# Reading a nanobody interface with the Tn916 excisionase, one mutant at a time

The target is the excisionase from transposon Tn916: MTDTTINEISTAPVCVNRKEFMKILGCGQYTADKIARQSGARVEIGRRVLIYMPKVNQYLSDVTNLK

The starting binder is a nanobody: QWQLVESGGGLVQAGGSLRLSCTASGFTSNIIVMGWYRQTAGNEREWVAFIYKGGYTGYADSVKGRFTISRDNAKNTVYLQMNSLKPEDTAVYYCAAFRLSISGGDLTFEDYWGQGTPVTVSS

Predicted starting complex, target first:
């Protein structure tokens, strides 16, 4: 797999496909699809499915114990 | 046995820079994202930056362009490079890690927090 150094420095795209999303999370398809659905980040354009990462970020912030 | 250990805070003049570090130890499997929050007295913690296991990053608008989050996966360490610091950046900075698990078909998220490292930016 690719070295994480570039990923740690650069800004990633706003939307990613399912495969990219699984890699970002480090999880399998079922879990990734569940997060995409629960966050409301899933966007369908034609037959493509994209995940809108700002919505995923907000969802994860919301579901964790912030205090 | 989980620990997040923060370092790098301190006093710095406006316009200066600091680099915060946070190392996760113990069972680190299934941590999907690590990040930084900050808190001023009398206010709620606010999100500053996230970095996902796969390297995707996100920043609060107030720090975009000035702060950079990065990680060293071999050391389980994330860094926050804070440049062009302003007095309004004065806060206690907390490292956070978010672990994902699945139980009974449902997603469960666990959050872990460091002790906080104070940052003071003088004018």
């Amino acid at each position: 797999m690719t070295d994480t150094t570039i990923n740690e420095i650069s800004t990633a795209p706003v939307c990613v496909n399912r495969k990219e999303f699984m890699k970002i999370l480090g999880c399998g398809q079922y879990t990734a699809d569940k997060i995409a659905r629960q966050s409301g980040a899933r966007v369908e354009i034609g037959r493509r499915v994209l995940i809108y990462m700002p919505k995923v970020n907000q969802y994860l912030s919301d579901v964790t114990n912030l205090k | 046995q989980w620990q997040l250990v923060e370092s790098g805070g301190g006093l710095v003049q406006a316009g200066g820079s600091l680099r915060l570090s946070c190392t996760a130890s113990g069972f680190t499997s299934n941590i999907i994202v690590m990040g930084w929050y900050r808190q001023t007295a009398g206010n709620e913690r606010e999100w500053v930056a996230f970095i996902y296991k796969g390297g995707y990053t996100g920043y609060a608008d107030s720090v975009k362009g000035r702060f950079t989050i990065s990680r060293d996966n071999a050391k389980n360490t994330v860094y926050l490079q804070m440049n062009s610091l302003k007095p309004e950046d004065t806060a206690v900075y907390y490292c956070a890690a978010f672990r994902l698990s699945i139980s009974g078909g449902d997603l469960t998220f666990e959050d872990y927090w460091g002790q906080g490292t104070p940052v003071t930016v003088s004018s």

The site is largely helical, with nonpolar target residues such as I24, L25, I35, M53 and L60 alongside polar ones such as K34 and N57. The nanobody's CDR2 loop covers the region around target I24 and M53, CDR1 touches target L60, and CDR3 reaches target T31, K34, I35 and Y59.

Numbering is sequential along each chain and follows no antibody scheme. Every structure and outcome here is computed, not measured. Each mutant is built on and compared with the reference, the best design so far.

## I51T, Y56V and D106S

Together, I51T, Y56V and D106S are predicted to be deleterious. In the reference, binder Y56 lies against target A12, I24 and M53 and hydrogen-bonds to the backbone of P13, while the other two positions make little or no contact. Losing the tyrosine is the likeliest cause, but the mutant cannot be reliably placed and the effects are not separable.

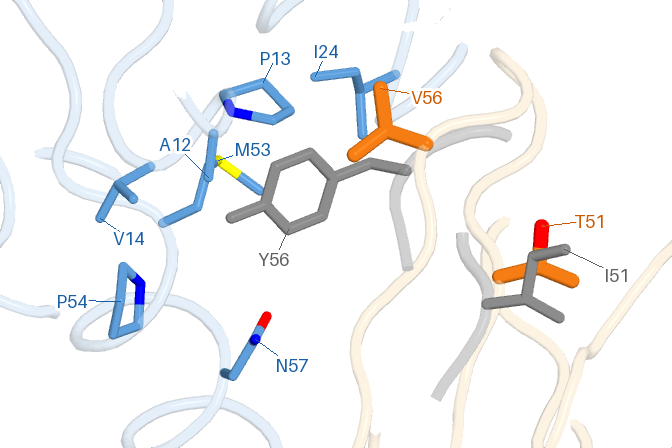
Y56V and I51T near target P13, I24 and M53, with old side chains in gray, new ones in orange and target residues in blue. Each close-up shows one of several predicted models, with close polar atoms joined by dashes; the text follows the consensus of the predictions, so the two can differ.

## G54K

G54K is predicted to be neutral, so the reference stands. The lysine keeps this CDR2 position's backbone hydrogen bond with target I24 and adds packing against target K23 and I24. There appears to be room for a side chain, but no net benefit from this one.

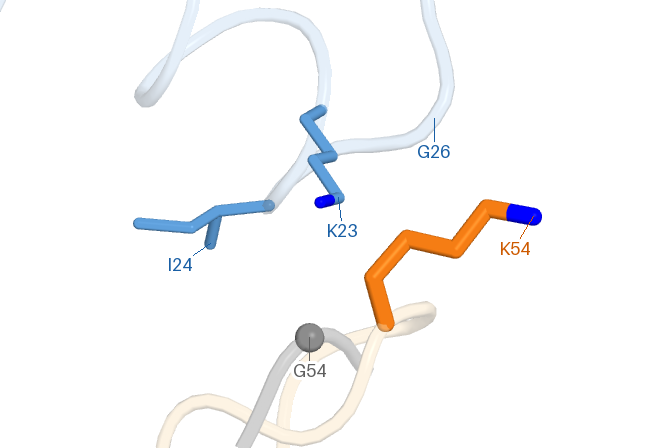
G54K beside target K23, I24 and G26.

## Y52F

Predicted affinity decreases with Y52F. Binder Y52, in CDR2, sits among target I24, L25, M53 and L60 and hydrogen-bonds to N57. Phenylalanine lacks only the hydroxyl, yet yields no convincing complex, suggesting that this polar group helps locate the ring.

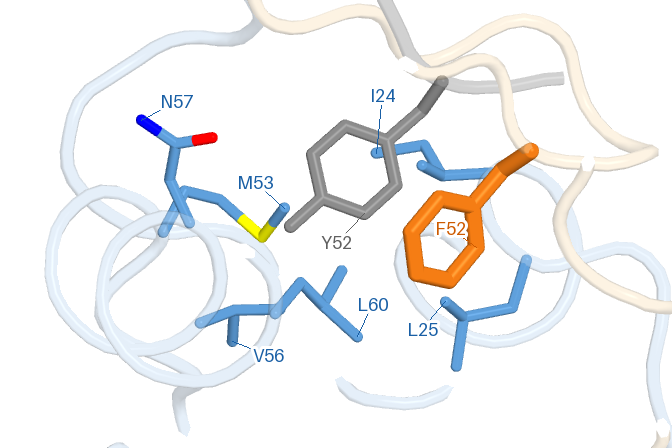
Y52F among target I24, L25, M53, N57 and L60.

## L107V

L107V is computed to be favorable and becomes the reference. The shorter CDR3 side chain still rests on target K34 and I35, and a backbone hydrogen bond to target Q38 appears, perhaps because the loop can settle closer. Elsewhere, binder W47 and F50 gain packing while Y37 and F109 lose some.

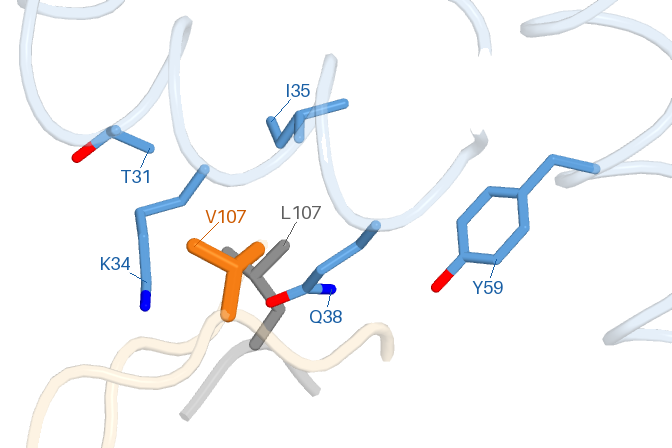
L107V next to target K34, I35 and Q38.

## F109V

F109V leaves predicted affinity about the same and is not carried forward. The CDR3 phenylalanine contacts target I35, Y59 and L60, whereas valine contacts L60 and V63. New packing by binder I32 and L100 may offset the loss of a salt bridge between binder D106 and target K34.

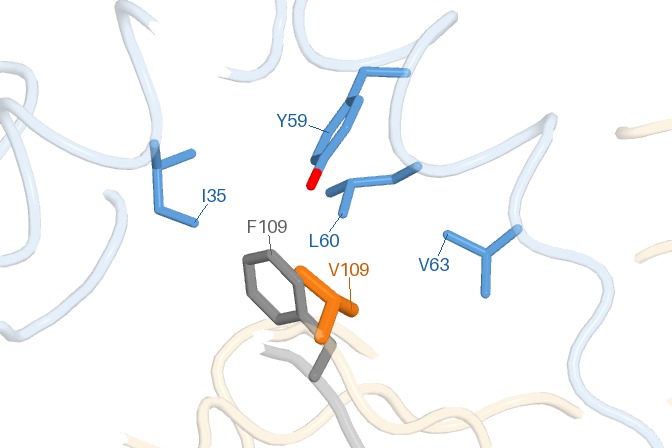
F109V with target I35, Y59, L60 and V63.

## Y56L

Y56L is far inferior by the score. Leucine is hydrophobic, but it has neither the flat ring that covers target P13, I24 and M53 nor a group that can donate a hydrogen bond to the P13 backbone. Either loss could explain why no dependable binding arrangement emerges.

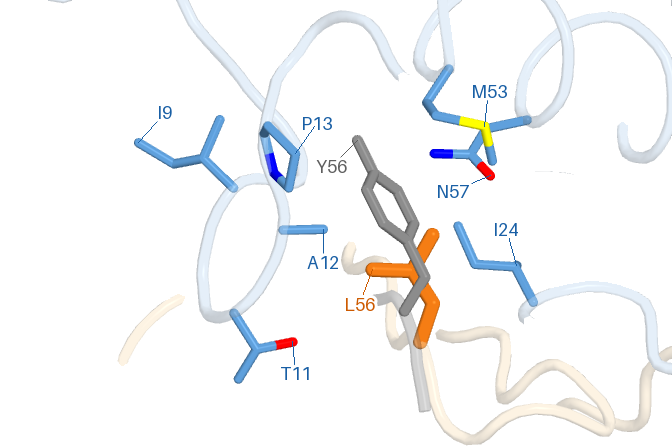
Y56L near target A12, P13, I24 and M53.

## G54T, Y56W and F109H

Predicted affinity decreases sharply with G54T, Y56W and F109H. The set puts a branched residue beside target I24, a larger ring by target P13 and a more polar ring against target I35 and L60. Any of these might fit poorly, and with the complex uncertain, none can be singled out.

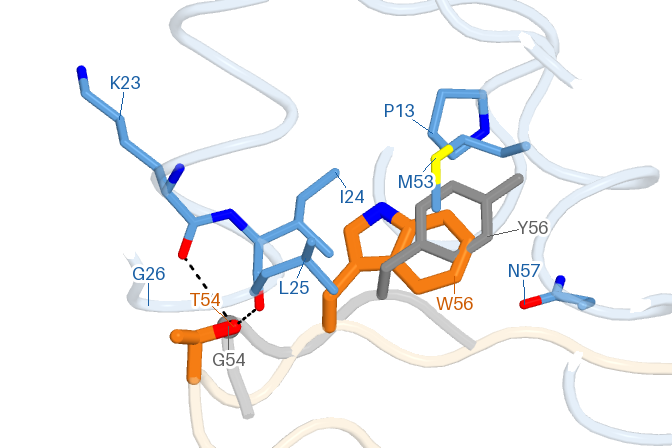
Y56W and G54T near target P13, K23, I24 and M53.

## Y52H

Y52H is computed to be strongly unfavorable. Histidine can form hydrogen bonds, but it is shorter and more polar than tyrosine. It may be unable both to cover target I24, L25, M53, V56 and L60 and to reach N57, though its placement is too uncertain to tell.

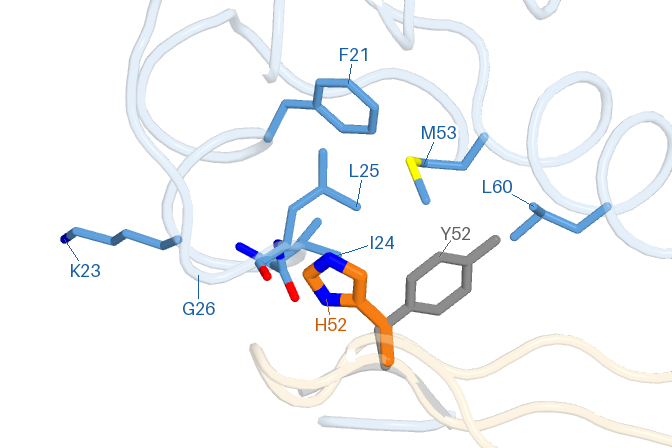
Y52H, laid onto the reference's pose, beside target I24, L25, M53 and L60.

## V33T, G58S and D111A

The mutant with V33T, G58S and D111A is superior by the score, and all three substitutions enter the reference. In CDR1, T33 keeps valine's contact with target L60. In CDR2, S58 hydrogen-bonds to target N57, which glycine only grazes. In CDR3, A111 packs against target T64, which aspartate hardly meets. Binder Y37 also gains a hydrogen bond to target S61. Several of these changes could help, so the credit stays with the set.

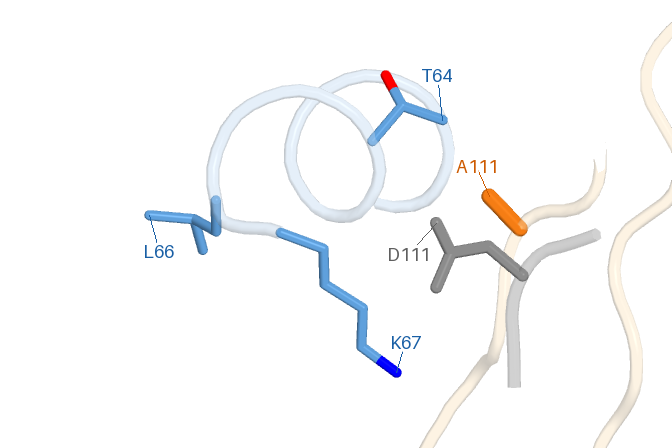
D111A beside target T64, L66 and K67.

## L100K

L100K is predicted to be highly deleterious. This CDR3 leucine lightly brushes target T31 and I35, while lysine packs against T31. The contacts do not explain so large a drop, although a charge near target I35 may be costly to shield from water.

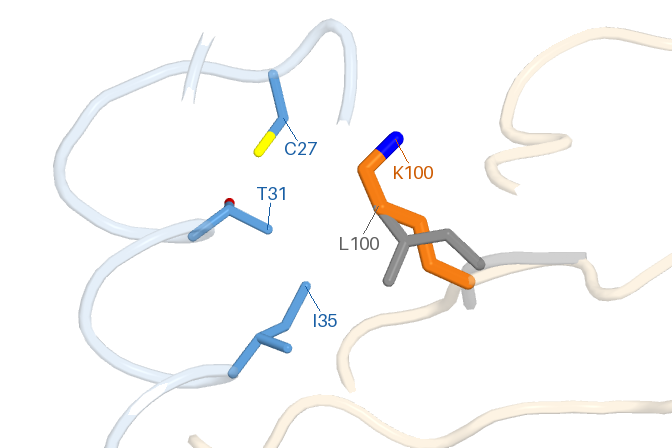
L100K near target C27, T31 and I35.

## Y52V, K53T and E110D

Combining Y52V, K53T and E110D greatly decreases predicted affinity. The mutant has no well-defined position on the target. Valine removes the ring and hydroxyl of binder Y52, a plausible cause given the earlier substitutions there. However, binder K53 rests on target L25 and may also matter, while E110 has no consistent contact.

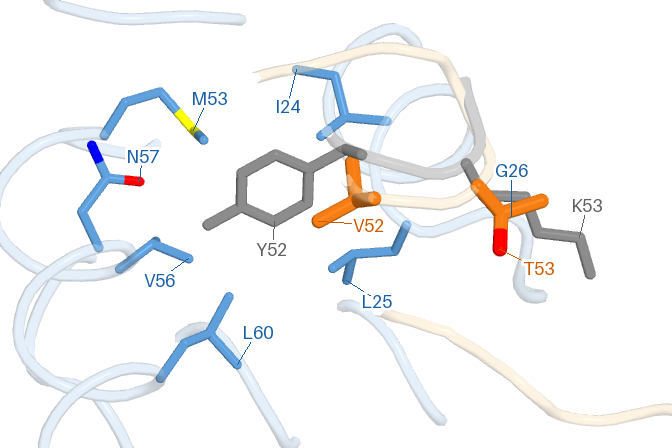
Y52V and K53T with target I24, L25, M53, N57 and L60.

## K53N

K53N is far inferior by the score. Asparagine forms hydrogen bonds with the backbone of target I24 and L25 but gives up lysine's packing on L25, and binder Y37, W47 and F98 also lose contacts. The long hydrocarbon stem of lysine may be worth more here than the added polar bonds.

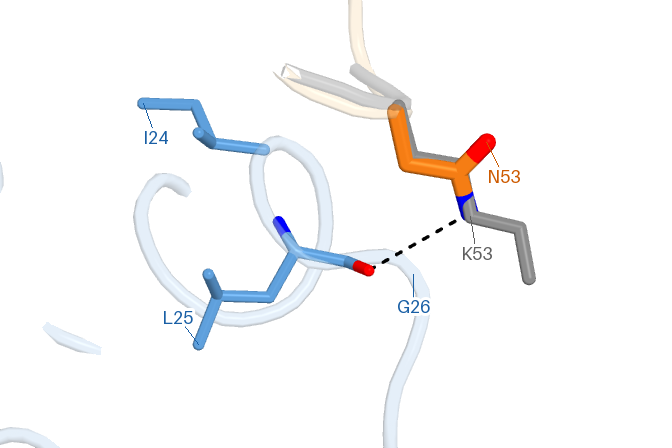
K53N by target I24, L25 and G26, with the old binder laid onto the new pose.

## Y56R

Y56R is computed to be unfavorable. Arginine preserves the hydrogen bond to the target P13 backbone and the packing on I24 and M53, but no longer packs against P13 itself. Its reach and ability to donate a hydrogen bond may explain why it costs less than leucine.

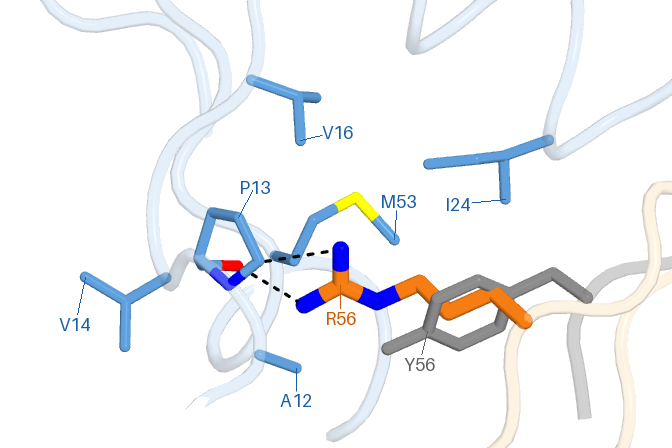
Y56R near target P13, I24 and M53.

## Y56I

With Y56I, predicted affinity decreases steeply. As with leucine, no credible complex results, and the side chain cannot replace tyrosine's hydrogen bond to target P13. Hydrophobicity alone seems insufficient at this position.

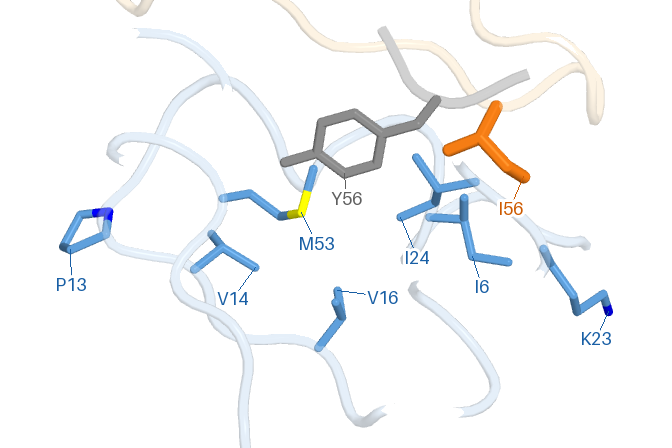
Y56I near target P13, V16, I24 and M53.

## F109V in the background of V33T, G58S and D111A

F109V is now predicted to be beneficial and joins the reference. Valine only skims target I35, Y59, L60 and V63, all of which phenylalanine packs against, so local contacts do not explain the gain. Elsewhere, binder I32 meets target L25, binder L100 meets target T31, and binder K53 gains a backbone hydrogen bond with target I24, although binder W47 leaves target N57. Removing the ring may let the loops seat better. The same substitution is neutral in the earlier reference, so its predicted effect depends on context.

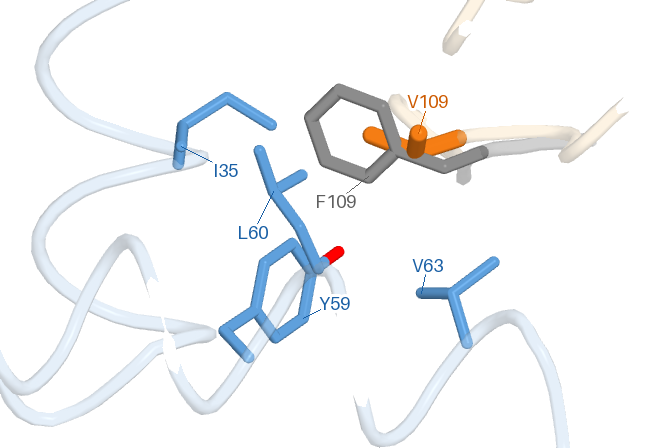
F109V beside target I35, Y59, L60 and V63.

## T33W

T33W is predicted to be severely deleterious. The small CDR1 threonine already touches target L60, so a bulky indole probably has no room. No trustworthy model of the mutant complex is available to confirm that.

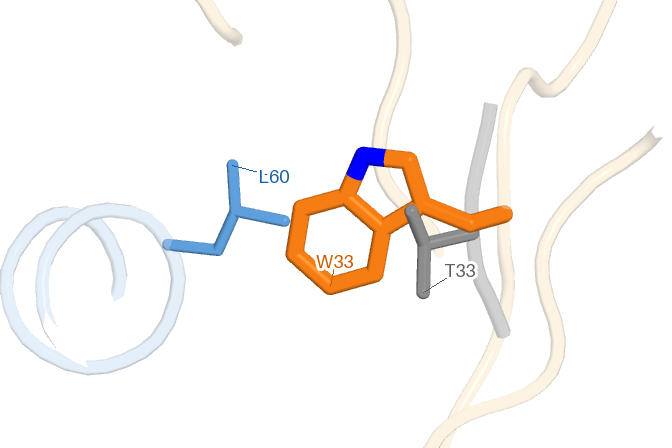
T33W next to target L60.

## K53R, L100V and E110R

The combination of K53R, L100V and E110R is inferior by the score. Binder R53 keeps lysine's contacts and adds target G26. Binder V100 loosens the packing on target T31 and I35, and R110 loses glutamate's faint contact with target V63. Weaker packing at position 100 is one possible cause, but it is not tested alone.

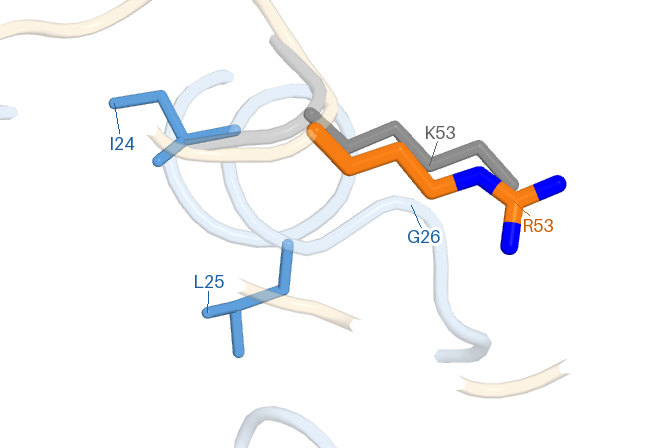
K53R beside target I24, L25 and G26.

## The design with V33T, G58S, L107V, F109V and D111A

The best design carries these five substitutions, has a confidently predicted interface and is far superior to the start by the score: QWQLVESGGGLVQAGGSLRLSCTASGFTSNIITMGWYRQTAGNEREWVAFIYKGGYTSYADSVKGRFTISRDNAKNTVYLQMNSLKPEDTAVYYCAAFRLSISGGDVTVEAYWGQGTPVTVSS

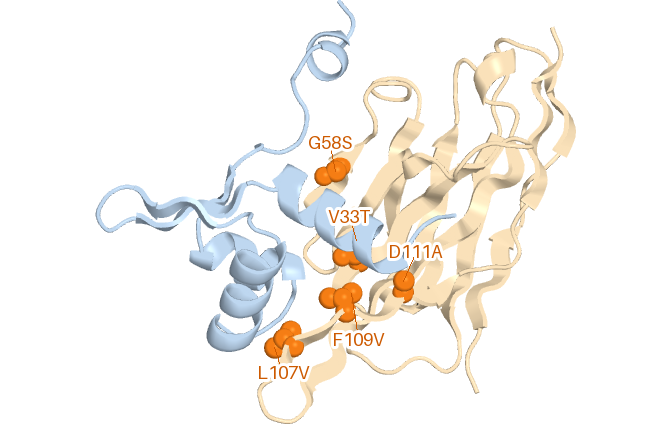
The whole final complex, with the target in pale blue, the binder in pale orange and side chains that differ from the start as orange spheres.

## What this target wants from a binder

The predictions favor an interface anchored by CDR2 tyrosines that combine packing with a hydrogen bond. Binder Y52 covers the hydrophobic patch around target L25 and L60 while bonding to N57, and binder Y56 covers target I24 and M53 while bonding to the P13 backbone. Nearby, binder position 53 appears to need a long side chain that can lie on target L25, and position 54 accepts glycine or lysine.

In CDR3, the predictions favor modest nonpolar side chains: leucine at 100, valine at 107 and, in a suitable background, valine at 109. The small binder residues T33, S58 and A111 are favored as a group, meeting target L60, N57 and T64 respectively.

The computed results argue against replacing either tyrosine, placing lysine at 100, shortening 53 to asparagine or putting a bulky ring at 33.